Mutating a minibinder against a Streptomyces STAS domain-containing protein

The surface that the binder covered on this Streptomyces STAS domain-containing protein was largely helical, with hydrophobic side chains and small polar residues lying among lysines and arginines. The binder, a 68-residue miniprotein, met it mainly through its second and third helices. All structures and binding outcomes described here were computed, and none was measured.

Target sequence: MSDAPQYKATSGTDGVEVTVATGSTTITTRTDRGSAVVTVVGDLDVYTAFAFRMRLTALAAAVDGDVVCDLTAVTVFDSTSIGVLVGAFKATCARSQRRRLRVVACGDAVRKSLRVTGLDHVMPVHETLTAALAASASAPTPVKDTSP

Starting binder sequence: DREARLEEIFAAFERIFDRFDEALRRGGSPETIVEFWDKLFDLMASGRNIEAIRLFNKLFSDFLRRHD

Modelled complex:
């Protein structure tokens, strides 16, 4: 096996991407400028929602910035999906009330579900990932001053 | 007995859903919305009853169809 020049992880490298598949559903996680980005392709139903909740909650605890859930490629979205988003919201806000859980949704089914359940009053909903990331990048920086 | 238990769960979910719908129409706060869905998810997760979750999701789909 070769040594030295295989790869170099120096610091703060965004873009590390982890993909997990459950059946035909994939969940991809990465960081972007301090924010967590989670992308779901496929069904968010009773069979996949708990895995999604576990990953999303862990990721929300691991980053200091916003959490962005890209649901634009989700085909099935039901009440267990709602529970996942609520859990992620609580995990994101537990460390700082200035952090936001942002949802990217463009399809009628997901957007209607968020409106009817009232979650669009709880978390920002964006039509595109680009818009969500732009809003996340413009969010106020965390307070850096000394604390007690 | 098992079937009756599922019917009881179904009826309970229907009542919870109707109460949430009423609360939302009266201007539910973000905290109320979060608390309701979080408790409902905890109930589904603690029971680990796929059949009950499927029955609840049928009610959810009907709820969505009834609303804009």
């Amino acid at each position: 096996m070769s040594d030295a020049p295989q790869y170099k992880a120096t610091s703060g490298t965004d873009g590390v991407e982890v993909t997990v598949a459950t059946g035909s559903t994939t969940i991809t996680t990465r960081t972007d400028r301090g924010s967590a980005v989670v992308t779901v392709v496929g069904d968010l139903d009773v069979y996949t929602a708990f895995a999604f909740r576990m990953r999303l909650t862990a990721l929300a605890a691991a980053v200091d910035g916003d959490v962005v859930c890209d649901l634009t490629a989700v085909t099935v979205f039901d009440s267990t999906s709602i529970g996942v988003l609520v859990g992620a919201f609580k995990a994101t806000c537990a460390r700082s009330q200035r952090r936001r859980l942002r949802v990217v949704a463009c399809g009628d089914a997901v957007r209607k579900s968020l409106r009817v359940t009232g979650l669009d009053h709880v978390m920002p909903v964006h039509e595109t990932l680009t818009a969500a990331l732009a809003a996340s990048a413009s969010a106020p920086t965390p307070v850096k001053d000394t604390s007690p | 007995d098992r079937e009756a238990r599922l019917e009881e769960i179904f009826a309970a979910f229907e009542r919870i859903f109707d109460r949430f719908d009423e609360a939302l129409r009266r201007g539910g706060s973000p905290e109320t919305i979060v608390e309701f869905w979080d408790k409902l998810f905890d109930l589904m997760a603690s029971g680990r009853n796929i059949e009950a979750i499927r029955l609840f999701n049928k009610l959810f789909s009907d709820f969505l169809r009834r609303h804009d």

On binder helix 2, Ile33, Val34 and Trp37 covered a hydrophobic patch that included target Ile82, Val86, Phe89 and Val122, while Asp38 paired with target Lys90. Helix 3 ran from target Val46 past Ser79 to Val116. Each candidate was made from, and compared with, the best design so far, called the template. Mutations always refer to the binder.

The first candidate carried R54K+F60Y+R65T, and predicted affinity fell. In the template, binder Arg54 had hydrogen-bonded to target Tyr47, Phe60 had rested on target Asp78, Ser79, Ile82 and Thr117, and Arg65 had no consistent partner. The candidate gave no reliable bound structure, and the loss could not be traced to one mutation.

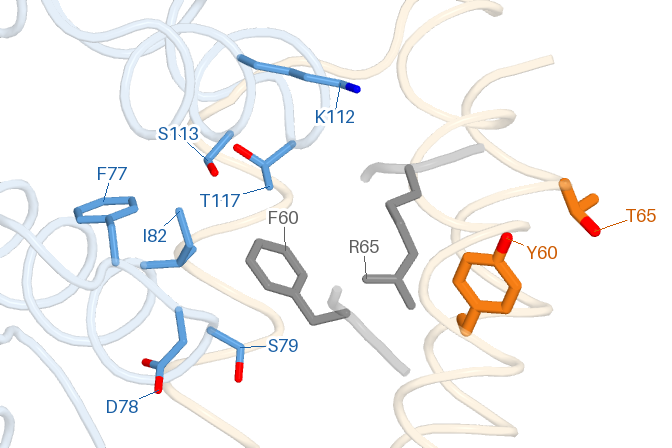
F60Y and R65T overlaid on the template's pose, with old side chains gray, new ones orange and target residues, including Asp78, Ser79 and Ile82, blue. Throughout, dashed lines are the polar contacts of just the one model drawn; the description keeps to bonds found in a majority of the models.

With I50S, predicted affinity decreased. Binder Ile50 had lain against target Val46, and with serine the binder could not be placed confidently. A small polar side chain probably made a poor cover for that valine.

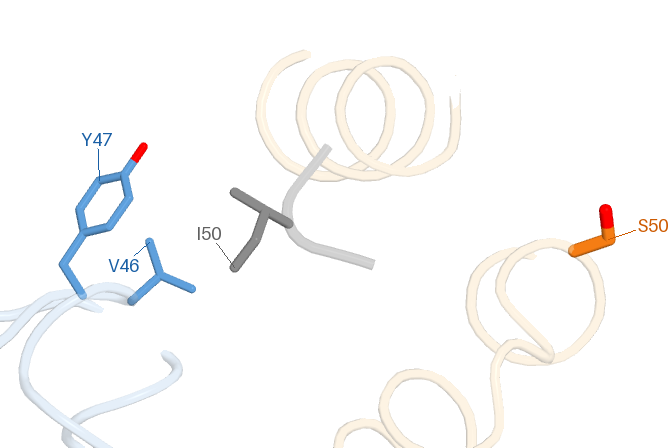
I50S overlaid on the template's pose, with target Val46 and Tyr47.

V34H+F41Q+D42E was predicted to destabilize the complex. Binder Val34 had contacted target Phe89, Lys90 and Val122, Phe41 had met target Phe50, Arg53 and Gly83, and Asp42 had only grazed Arg53. No dependable pose emerged, perhaps because two hydrophobic contacts turned polar at once.

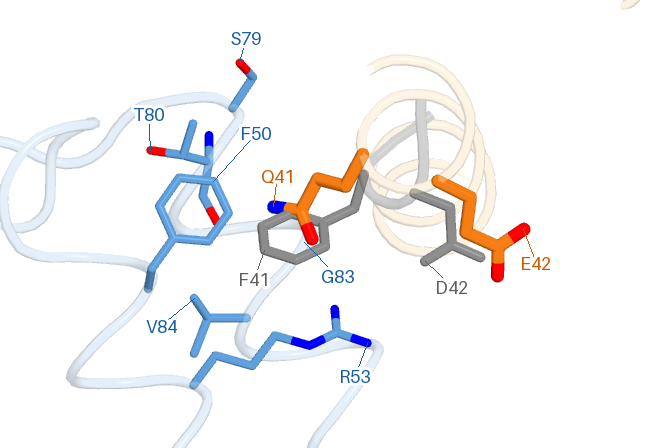
F41Q and D42E overlaid on the template's pose, with target Phe50, Arg53 and Gly83.

Next came P30I+I33V+D42A, for which predicted affinity fell. Binder Pro30 and Asp42 had been marginal contacts, whereas Ile33 had covered target Gly118, Leu119 and Val122. Shortening it may have loosened that patch, but the pose was uncertain and the mutations were not separated.

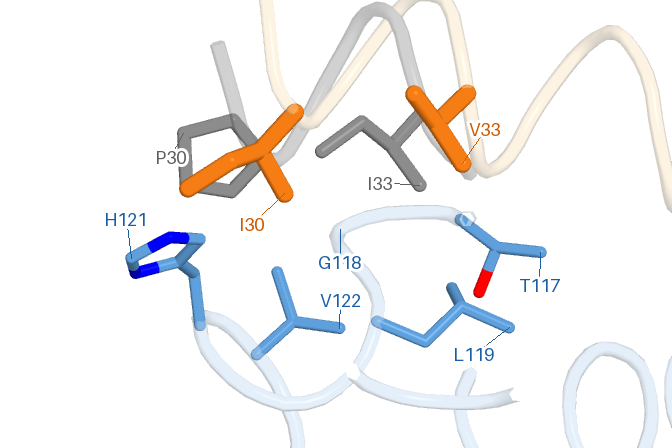
I33V and P30I, with target Gly118, Leu119, His121 and Val122.

F41I+A45L+R54L left predicted affinity about the same, and the template was retained. Binder Ile41 sat on target Ser79 and Gly83, Leu45 gave up alanine's contact with target Phe50, and Leu54 could not hydrogen-bond to target Tyr47. Binder Trp37 gained target Leu119. Neither the ring at 41 nor that hydrogen bond appeared indispensable.

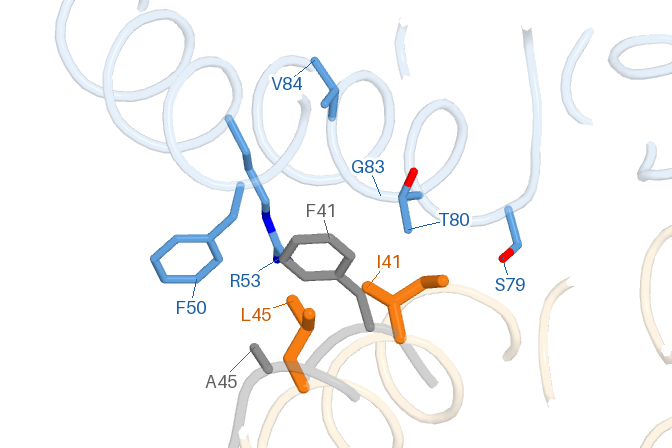
F41I and A45L, with target Phe50, Arg53, Ser79 and Gly83.

For D42R+G47S+F60Y, predicted affinity rose sharply, and this candidate became the template. Binder Tyr60 stayed on target Asp78, Ser79 and Thr117, a polar setting that could suit its hydroxyl, but left Ile82. Ser47 made no lasting contact, and Arg42 sat near the like charges of target Arg53 and Lys90. Elsewhere, binder Glu35 formed a salt bridge with target Lys90, Pro30 settled on target Val122, and Met44 reached target Ser79. These indirect gains may have mattered, but no single mutation could be credited, and F60Y had also been in the first candidate.

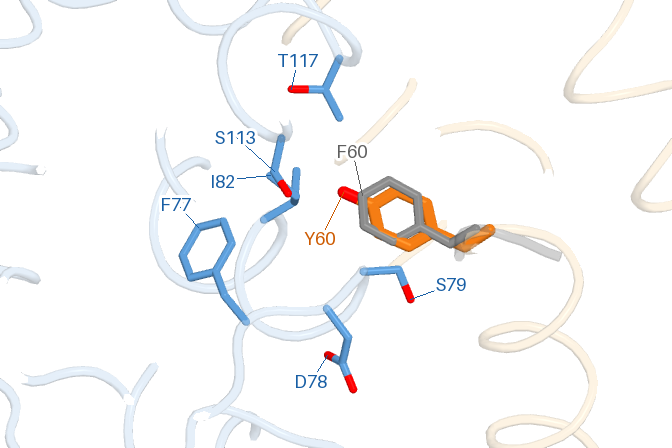
F60Y, with target Asp78, Ser79, Ile82 and Thr117.

A45R on its own decreased predicted affinity. Binder Ala45 had touched target Phe50, while arginine merely brushed target Arg53. Binder Phe41 also lost Phe50, and the salt bridges from binder Glu35 to target Lys90 and binder Asp38 to target Arg53 disappeared. Another positive charge near Arg53, with a neutral residue at 41, was plausibly unwelcome.

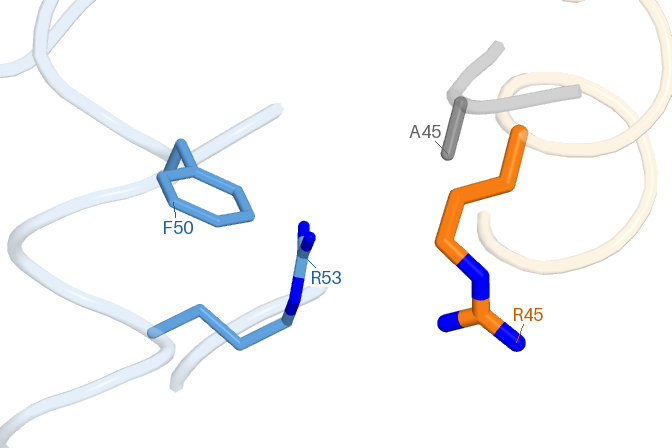
A45R, with target Phe50 and Arg53.

Predicted affinity fell with F41D+L64E+H67N. Binder Asp41 traded most of phenylalanine's packing for a salt bridge with target Arg53. Glu64 hydrogen-bonded to target Ser113, and both it and Asn67 still touched target Val116. The binder's Glu35 and Asp38 bridges to target Lys90 and Arg53 were lost, as was Met44's contact with target Ser79, so the new polar bonds may not have covered the cost.

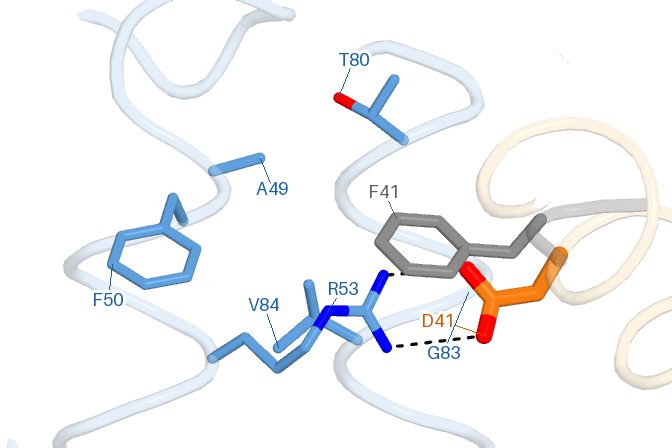
F41D, with target Phe50, Arg53, Thr80 and Gly83.

The single mutation V34F was predicted to destabilize the complex greatly. Binder Phe34 kept valine's partners, target Phe89, Lys90 and Val122, and added Val86. However, binder Trp37 shifted from target Ile82 to Leu119, and the same two salt bridges broke. The ring was probably too bulky, displacing its neighbors even as it touched more of the target.

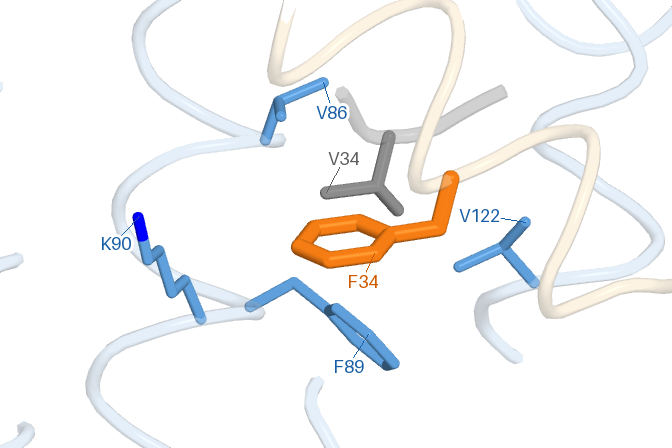
V34F, with target Val86, Phe89, Lys90 and Val122.

With R42Q+N57P+L64F, predicted affinity decreased. Binder Gln42 removed a like-charge pairing, and Phe64 added target Lys112 to leucine's partners, Ser113 and Val116. Pro57, though, lost asparagine's hydrogen bonds to target Asp78 and Ser79. Proline also tends to disrupt helices, making it the likeliest cause, although it was not tested alone.

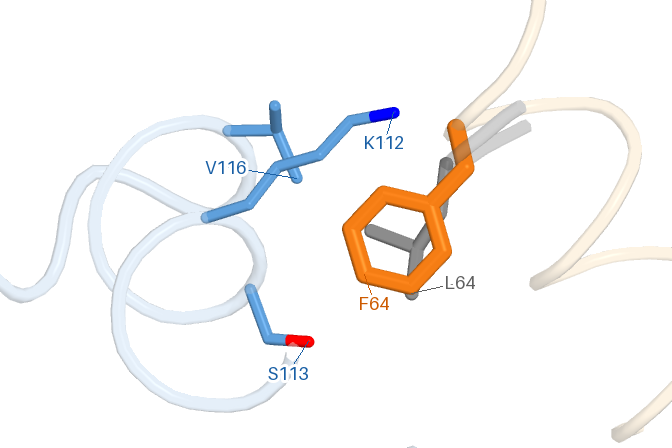
L64F, with target Lys112, Ser113 and Val116.

M44A+Y60L+F63L produced essentially no change in predicted affinity and was not adopted. Binder Ala44 lost target Ser79 and Thr80, Leu60 lay on target Asp78 and Ile82, and Leu63 scarcely reached target Val116. New contacts, including binder Phe56 on target Ile82 and Trp37 on target Leu119, may have compensated for the smaller side chains.

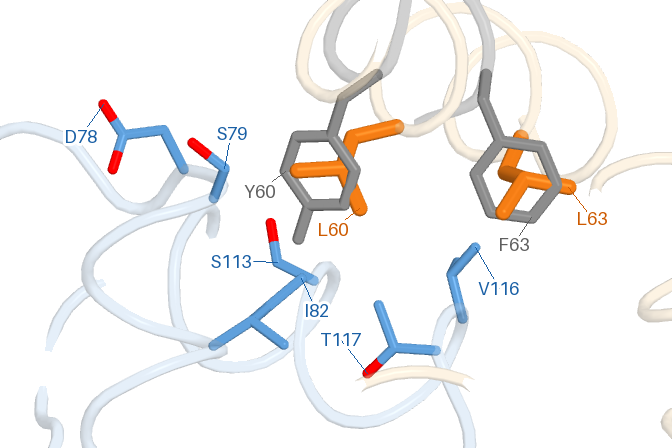
Y60L and F63L, with target Asp78, Ile82, Val116 and Thr117.

F13M+F41D+A45R increased predicted affinity and became the template. Binder residue 13 had no stable target contact before or after. Asp41 again exchanged most of the ring's packing for a salt bridge with target Arg53, and Arg45 lay against that same arginine despite their like charges. Binder Tyr60 regained target Ile82, although the Glu35 bridge to target Lys90 and the Asp38 bridge to target Arg53 were lost. F41D and A45R had each appeared in a candidate with lower predicted affinity. One helical turn apart, they may have balanced each other's charge, though Met13 could also have contributed through the fold.

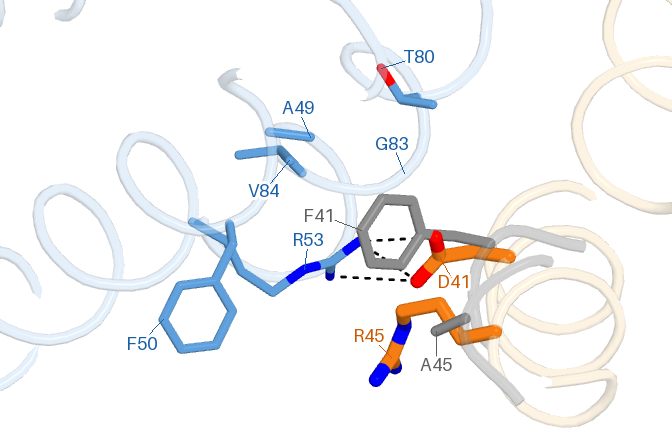
F41D and A45R, with target Phe50, Arg53 and Gly83.

For I33E+R42Q+Y60T, predicted affinity fell steeply. Binder Ile33 had covered target Gly118 and Val122, Arg42 had been near target Lys90, and Tyr60 had spanned target Asp78, Ser79, Ile82 and Thr117. No trustworthy pose was found. A charge on the hydrophobic patch and a much shorter residue at 60 were both plausible causes.

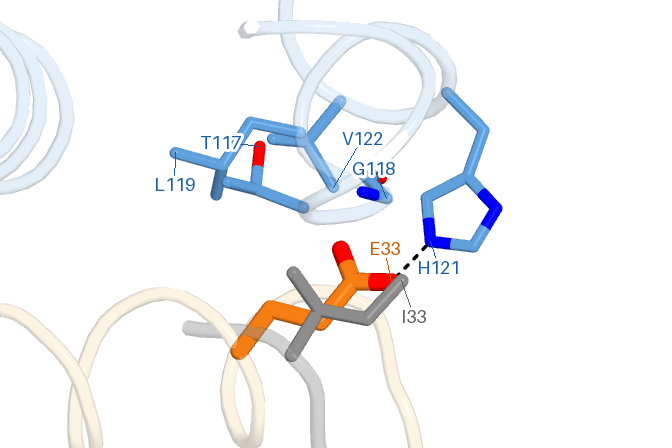
I33E, with target Gly118, Leu119 and Val122.

F20K lowered predicted affinity. Binder Phe20, on helix 1, had by then only skimmed target Thr117, and lysine likewise skimmed Val116, while binder Arg54 gained a hydrogen bond to target Tyr47. These contacts did not explain the decrease; the ring may have supported the binder's own core.

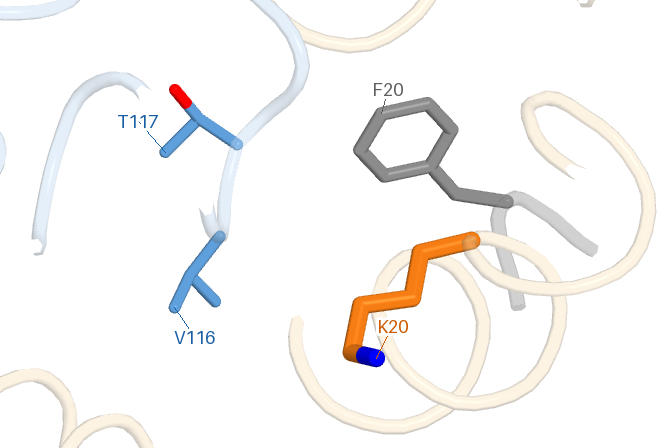
F20K, with target Val116 and Thr117.

I33R+M44H+L64I was predicted to destabilize the complex. Binder Arg33 kept target Gly118 but lost Val122, while His44 and Ile64 stayed by target Thr80 and Val116, respectively, much like their predecessors. Binder Tyr60 gained a hydrogen bond to target Ser113, but this apparently did not offset the poorer hydrophobic fit at 33.

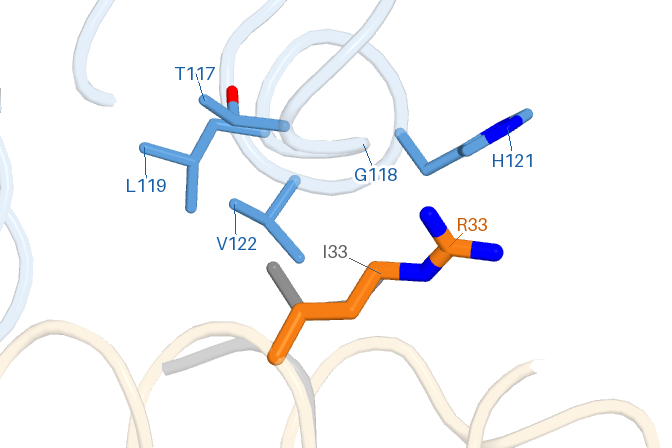
I33R, with target Gly118, Leu119 and Val122.

With L64E alone, predicted affinity rose, and the mutation was kept. Binder Leu64 had touched only target Val116; glutamate held that contact and also lay against target Lys112, while binder Tyr60 left target Ile82. Glu64 formed no salt bridge, but its charge probably suited this basic edge. Its earlier appearance, in a candidate whose predicted affinity fell, had involved other mutations and a different template.

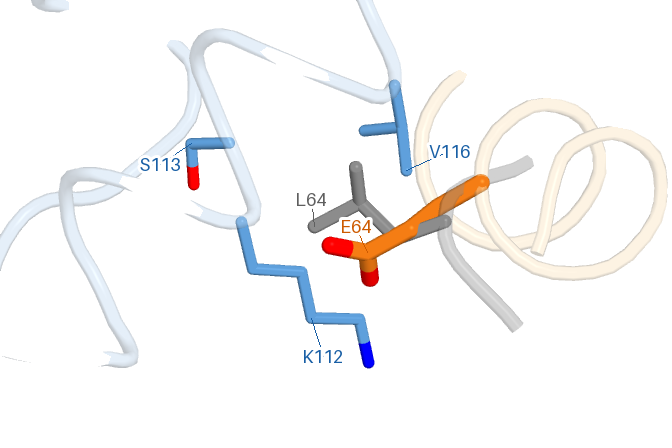
L64E, with target Lys112, Ser113 and Val116.

That candidate was the best overall, carrying F13M+F41D+D42R+A45R+G47S+F60Y+L64E. Its predicted affinity was far above that of the starting design, and its interface was modelled with confidence.

Final binder sequence: DREARLEEIFAAMERIFDRFDEALRRGGSPETIVEFWDKLDRLMRSSRNIEAIRLFNKLYSDFERRHD

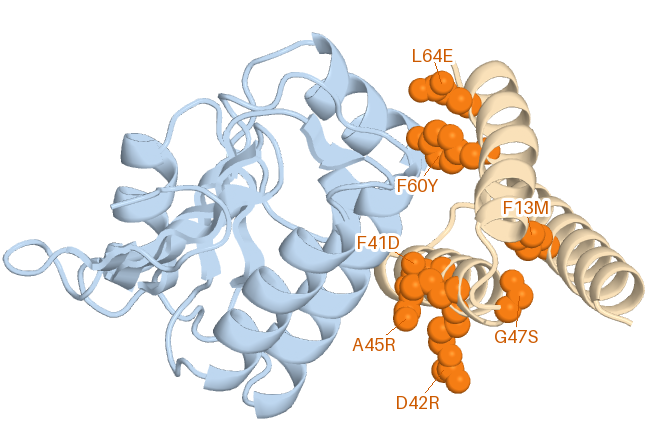
The final complex, with the target pale blue, the binder pale orange and side chains that differ from the start as orange spheres.

The predictions favored a close-fitting hydrophobic patch on helix 2: binder Ile33 on target Gly118 and Val122, compact Val34 on Phe89 and Val122, and Trp37 on Ile82, hydrogen-bonded to the Thr117 backbone. Trp37 was never varied, so its importance was inferred from its contacts. On helix 3, they favored hydrophobic Ile50 on target Val46, a hydrogen-bonding Asn57 at Ser79, and a sizeable residue at 60, where tyrosine was kept and leucine was tolerated alongside other mutations.

Acidic binder residues met the target's basic ones: Asp38 at Lys90, Asp41 at Arg53 (favored only together with Arg45 and Met13), Glu64 beside Lys112, and Asp68 bridging Lys112 and Arg115. The predictions argued against a bulky ring at binder position 34, serine at 50, lysine at 20 and arginine at 45 on its own. Less firmly, since these came with other mutations, they also disfavored charge at 33 and proline at 57.